# Designing a minibinder against an HPt domain-containing protein

Target, an HPt domain-containing protein: MSNLEHVRVLSQDEPVRLDPDRLQELYKQLGEAGAEDVVCRAMEELAVRLSHTERLFRQHKLVEMRKAARSLTGIADQIGMNDLSRVAGDVTRCIDARDAVALAATLSRLLRIGERSLTAIWDMQDVPV

Starting binder: SLEEAIEILEETAEKMREISEEMRKRGFKKEARELFFEFVDLAKLYERTEELIEELEEEEAAQ

Folding the sequences together gives this model.
């Protein structure tokens, strides 16, 4: 049990932050059941579009990839996934800059942040495990 | 065939989503969460299958 705190600071554990004000707005506007339906449908759509974005990258279809990434920003913003929205915007910028190295790295970050965001929103909604 | 596999994946994904939603509404939140992440894996498989279908079509066209 050595200095795990120091190692953790150096590890690739990118924290994700959900926007509680945005989620609270959804609950206020739609009620608990309505907001949960919107969030769950958005999470399903995010999962599909993250996988689709990765495929488009592998197929070198950057115009379509850009559209998929812009779609991700909108869906992520709807449910307060600010880190995911920011990284999806970064993908768009890498495509526009024609920076293939940055694009590959940013896609990897997008997929990692996407998975962590989906996990975090489930954990937030369901209170204590 | 791969085309048949795509249709099965789509039907399976739709059912998993519906069951996950129903489990959540009935208070089976852990099970709903687990099924949701299996749906995520199925979405990945769907994309891989579409990719393979396109590769096969390109190979047939090149013959």
């Amino acid at each position: 049990m050595s200095n795990l705190e120091h190692v953790r600071v150096l590890s690739q554990d990118e924290p994700v932050r959900l926007d509680p004000d945005r989620l609270q707005e959804l609950y206020k506007q739609l009620g608990e059941a309505g907001a949960e339906d919107v969030v769950c449908r958005a999470m399903e759509e995010l999962a599909v579009r993250l996988s689709h974005t990765e495929r488009l990258f592998r197929q070198h279809k950057l115009v379509e990839m850009r559209k998929a990434a812009r779609s991700l920003t909108g869906i992520a913003d709807q449910i307060g996934m600010n880190d995911l929205s920011r990284v999806a915007g970064d993908v768009t910028r890498c495509i526009d800059a024609r920076d293939a190295v940055a694009l590959a790295a940013t896609l990897s970050r997008l997929l990692r942040i996407g998975e962590r965001s989906l996990t975090a929103i489930w954990d937030m909604q369901d209170v204590p495990v | 065939s791969l085309e048949e596999a795509i249709e099965i994946l789509e039907e399976t994904a739709e059912k998993m989503r519906e069951i996950s939603e129903e489990m959540r509404k009935r208070g089976f939140k852990k099970e709903a969460r687990e099924l949701f992440f299996e749906f995520v894996d199925l979405a990945k498989l769907y994309e891989r299958t579409e990719e393979l279908i396109e590769e096969l079509e390109e190979e047939e066209a090149a013959q």

All structures and binding outcomes here were predicted by computer rather than measured.

## E47K and E51M

Binder E47 lay against target S51, H52 and R55, hydrogen-bonding to H52 and forming a salt bridge with R55, while binder E51 paired with target R58. The complex bearing E47K and E51M was predicted to be far looser than with the starting design, which remained the current lead. The mutant could not be placed reliably. Removing both acids and adding a lysine probably suited this basic patch poorly.

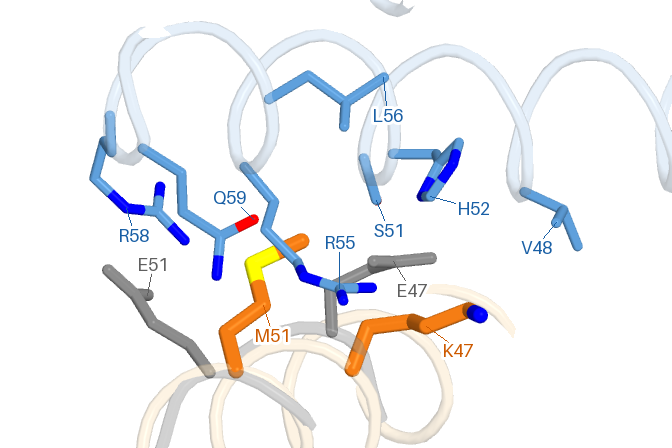
E47K and E51M overlaid on the earlier pose near target H52, R55 and R58, with old side chains gray, new ones orange and target residues blue. In every panel, a dashed line is a polar contact in that particular model; the description keeps to bonds found in a majority of the models.

## E50S and E51D

Binder E50 rested on target R55, beside the E51 bridge to target R58. With E50S and E51D, the binder was predicted to grip the target worse. D51 kept the bridge and hydrogen-bonded to target Q59, but S50 only grazed R55, and binder E21 approached the like-charged target E44. Shorter side chains may have covered the arginines less well.

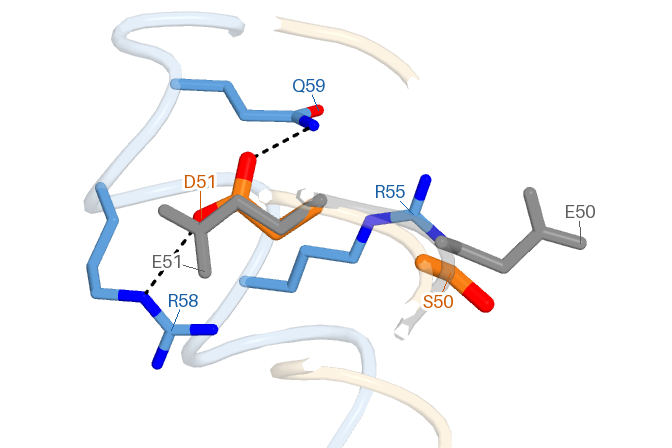
E50S and E51D beside target R55, R58 and Q59.

## V40I and E50A

Binder V40 touched target A47, and E50 touched target R55. Together, V40I and E50A sharply decreased predicted affinity. No dependable pose emerged. Crowding at A47 or lost packing on R55 could have been responsible.

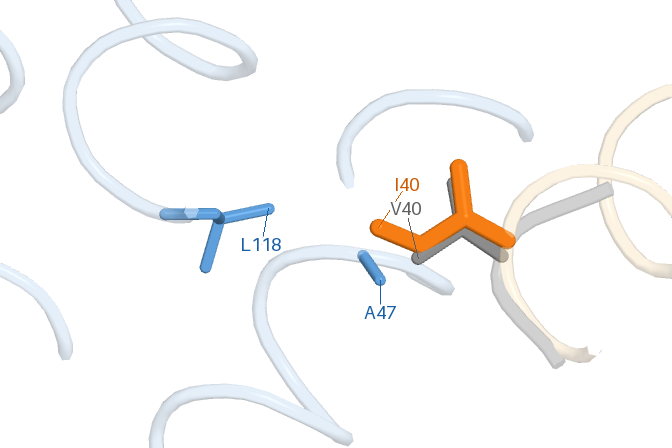
V40I beside target A47 and L118.

## F36I and E47S

Binder F36 nestled among target M43, E44, L118 and W122, while E47 engaged target S51, H52 and R55. Carrying F36I and E47S, the modelled complex appeared much less stable than the current lead. Its geometry was uncertain, and the loss of the ring could not be separated from that of the acid.

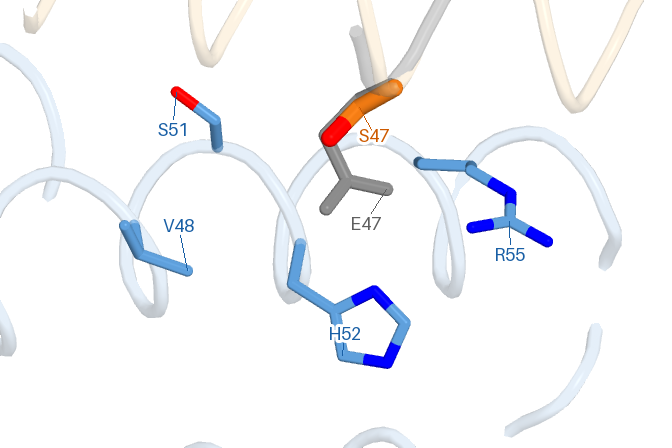
E47S overlaid on the earlier pose near target S51, H52 and R55.

## S20V and R33K

Binder S20, in helix 1, had no steady partner; R33, in helix 2, lay against target W122 and paired with D123. With S20V and R33K, the binder was predicted to bind more tightly, and it became the current lead. K33 preserved both interactions, and V20 reached W122, although binder R48 neared the like-charged target R58. Added nonpolar contact may have helped, but neither change was tested alone.

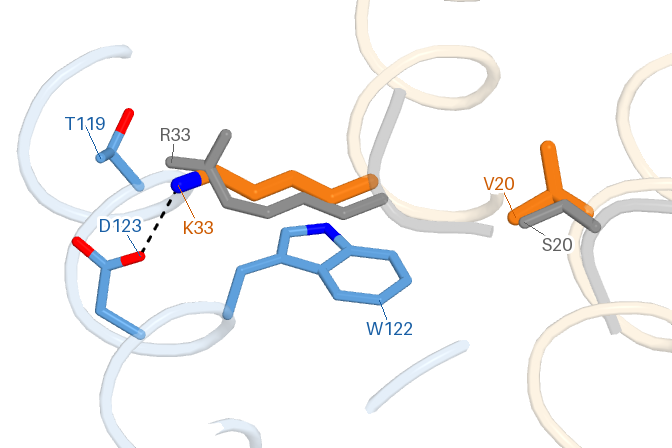
S20V and R33K with target T119, W122 and D123.

## K25L and E54A

Binder K25 grazed target D37, whereas E54 formed salt bridges with target R55 and K61 and a hydrogen bond with Q59. The complex bearing K25L and E54A was predicted to be looser than with the current lead. L25 had no steady partner, A54 only brushed Q59, and binder F37 and E51 lost packing on target W122 and Q59, respectively. Dismantling the polar network around E54 was a plausible cause.

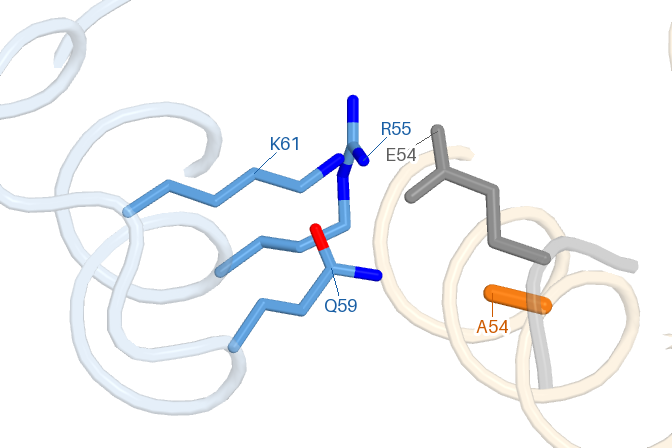
E54A beside target R55, Q59 and K61.

## K33Y

Binder K33 touched target W122 and paired with D123. With K33Y, the binder was expected to grip far worse. No reliable placement was found. A rigid, neutral ring probably could not replace a flexible chain ending in a positive charge.

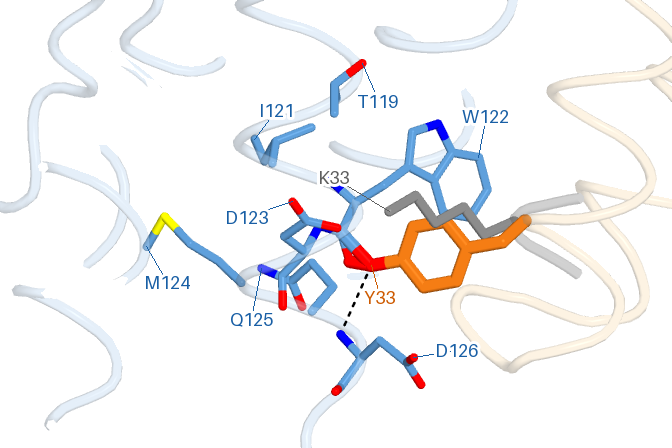
K33Y near target W122 and D123.

## K29R and E51K

Binder K29, in the loop, skimmed target E36, W122, Q125 and D126; E51 paired with target R58 and touched Q59. The K29R and E51K changes greatly decreased computed affinity. The pose was unresolved, but charge reversal opposite R58 seemed a likelier cause than the conservative loop change.

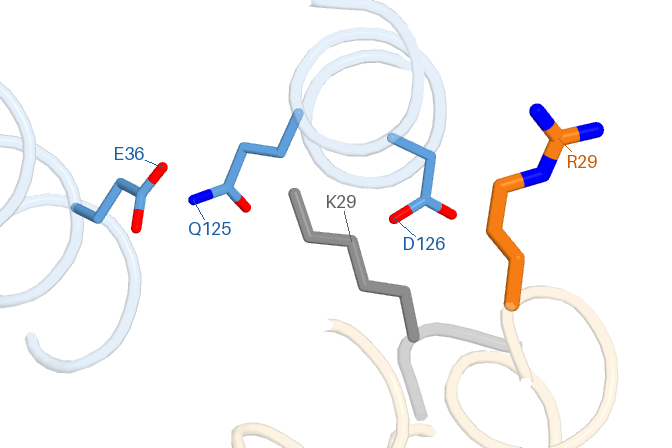
K29R near target E36, Q125 and D126.

## L45K

Binder L45, in helix 2, made no steady target contact. Carrying L45K, the modelled complex appeared more stable, and this mutant became the current lead. K45 also lacked a partner, but helix 1 contacts shifted: binder V20 moved from target W122 to E44, where binder M23 gained packing and R17 lost it. Binder E21 left the like-charged target D37, while R24 neared target R41. Any benefit was presumably indirect.

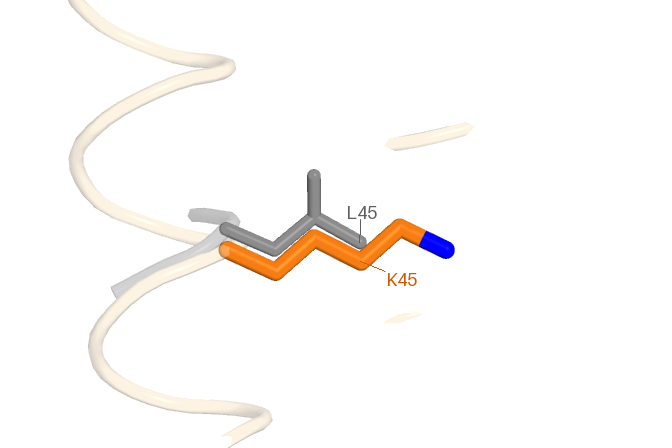
L45K, with no target residue close enough to be drawn.

## K33L

Binder K33 still contacted target W122 and D123. With K33L, the binder was predicted to bind far more loosely. Its position could not be established. Like tyrosine, leucine offered hydrophobic surface without charge, suggesting that hydrophobicity alone was insufficient here.

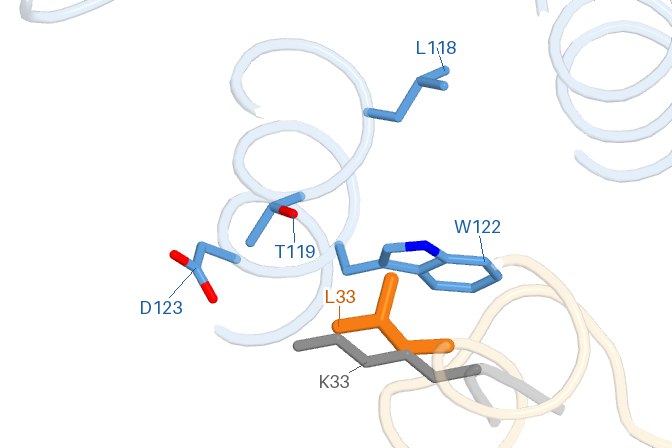
K33L near target W122 and D123.

## F36Y and R48V

Binder F36 sat against target M43, L118 and W122, and R48 touched target R58 despite their like charges. The complex bearing F36Y and R48V was predicted to be far looser than with the current lead. No trustworthy pose resulted. Burying a hydroxyl among nonpolar residues may have been costly, though R48V could also have contributed.

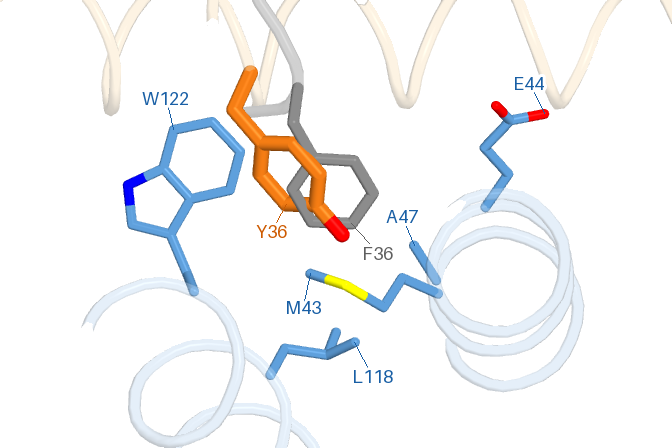
F36Y among target M43, L118 and W122.

## A43L

Binder A43, midway along helix 2, touched target V48. With A43L, the binder was predicted to grip much worse. L43 reached target A47, V48 and S51, and salt bridges formed elsewhere, but binder F39 lost target E44 and A47, and E47 lost its hydrogen bond to target H52. The larger side chain probably wedged its neighbours out of position.

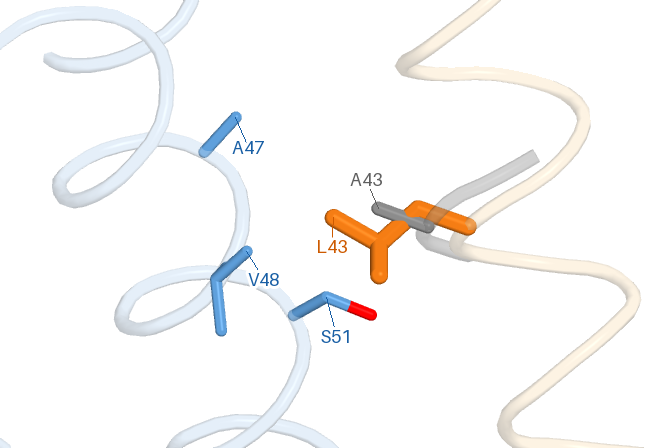
A43L against target A47, V48 and S51.

## M23V and F39V

Binder M23 touched target E44, while F39 covered target E44, A47 and V48. The M23V and F39V changes strongly decreased predicted affinity. The mutant's placement was uncertain; short, branched valines may have failed to reach the target helix.

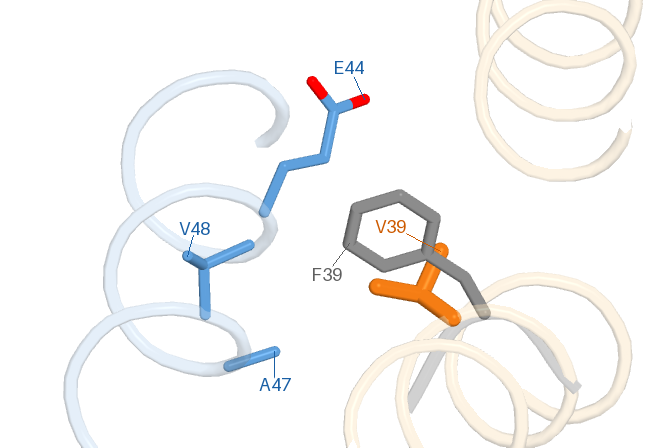
F39V overlaid on the earlier pose near target E44, A47 and V48.

## E3K and A32T

Binder E3 had no steady target contact, and A32 touched target W122. Carrying E3K and A32T, the modelled complex appeared more stable, making this mutant the current lead. T32 still touched W122, K3 had no partner, and binder R48 ceased packing against target R58. Threonine may have fitted the tryptophan better, but the contacts did not clearly explain the gain.

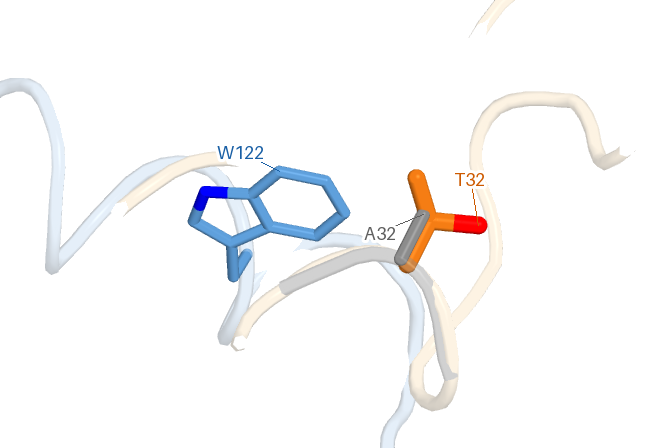
A32T beside target W122.

## E50K

Binder E50 lay along target R55. With E50K, the binder was predicted to bind about as well as the current lead, which was retained. K50 kept the packing despite the like charge, suggesting that length mattered more than charge here, consistent with the earlier serine and alanine mutants.

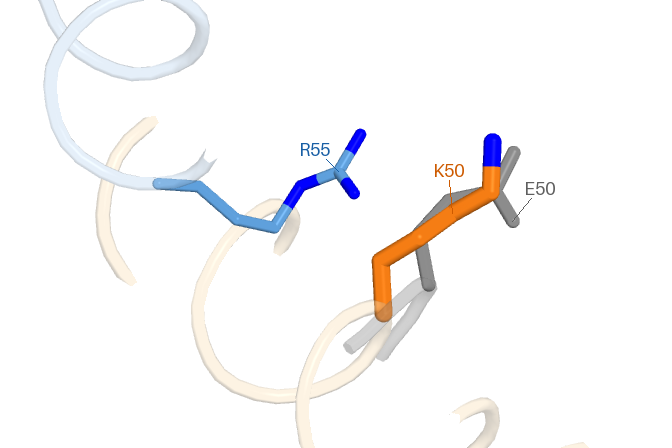
E50K beside target R55.

## K30L and F39I

Binder K30 brushed target Q125, and F39 covered target E44, A47 and V48. The complex bearing K30L and F39I was predicted to be far looser than with the current lead. L30 grazed target W122, I39 had no steady contact, and binder M23 shifted from target E44 to W122. Like valine, isoleucine probably lacked the ring's reach, although neither was tested alone.

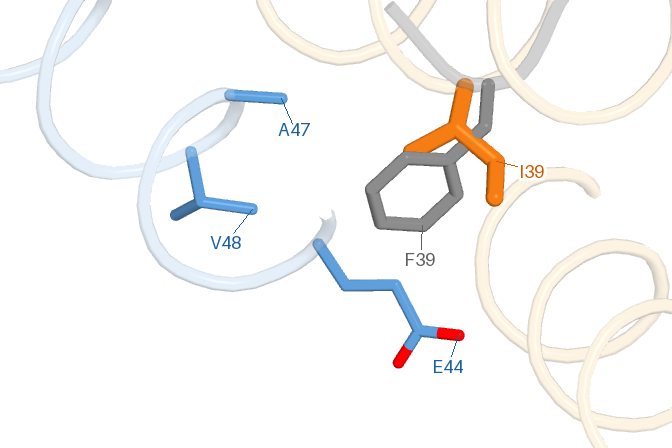
F39I near target E44, A47 and V48.

## K33T and F37N

Binder K33 now touched only target W122, while F37 lay across target L118, T119 and W122. With K33T and F37N, the binder was expected to grip far worse, and the current lead stood. No reliable pose was obtained. Smaller polar side chains probably left this largely nonpolar patch poorly covered.

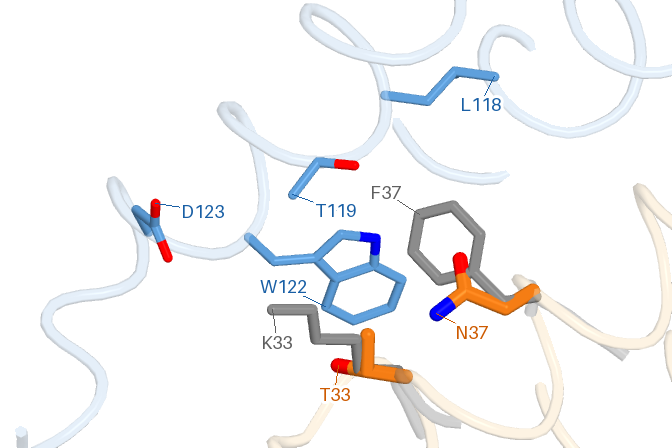
K33T and F37N overlaid on the earlier pose near target L118, T119 and W122.

## The final design and what the target wants

The best design carried E3K, S20V, A32T, R33K and L45K. It was predicted to bind far better than the start, with a confidently modelled interface.

Final binder: SLKEAIEILEETAEKMREIVEEMRKRGFKKETKELFFEFVDLAKKYERTEELIEELEEEEAAQ

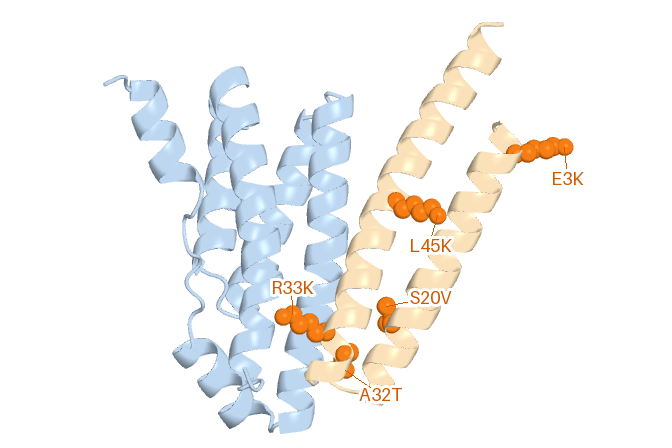
The final complex, with the target pale blue, the binder pale orange and side chains that differ from the start as orange spheres.

The predictions favored phenylalanines at binder positions 36 and 37, around target L118 and W122, and at 39, over target E44, A47 and V48, although this evidence came from paired changes. Binder F28 also packed broadly but was never varied. Beside target W122, the favored designs had a long, positive side chain at 33 and a small one at 32. Nonpolar V20 and M23 of the binder rested on target E44, which paired with binder R24.

Further along helix 2, the predictions favored a small alanine at 43 and glutamates at 47, 51 and 54, facing target H52, R55, R58, Q59 and K61. Binder position 50 accepted a long side chain of either charge, and lysine was preferred to leucine at 45 despite making no steady contact. The clearest things to avoid were bulk at 43 and uncharged hydrophobic residues at 33; paired changes also argued against replacing the interface phenylalanines or removing or reversing the charges at 47, 51 and 54.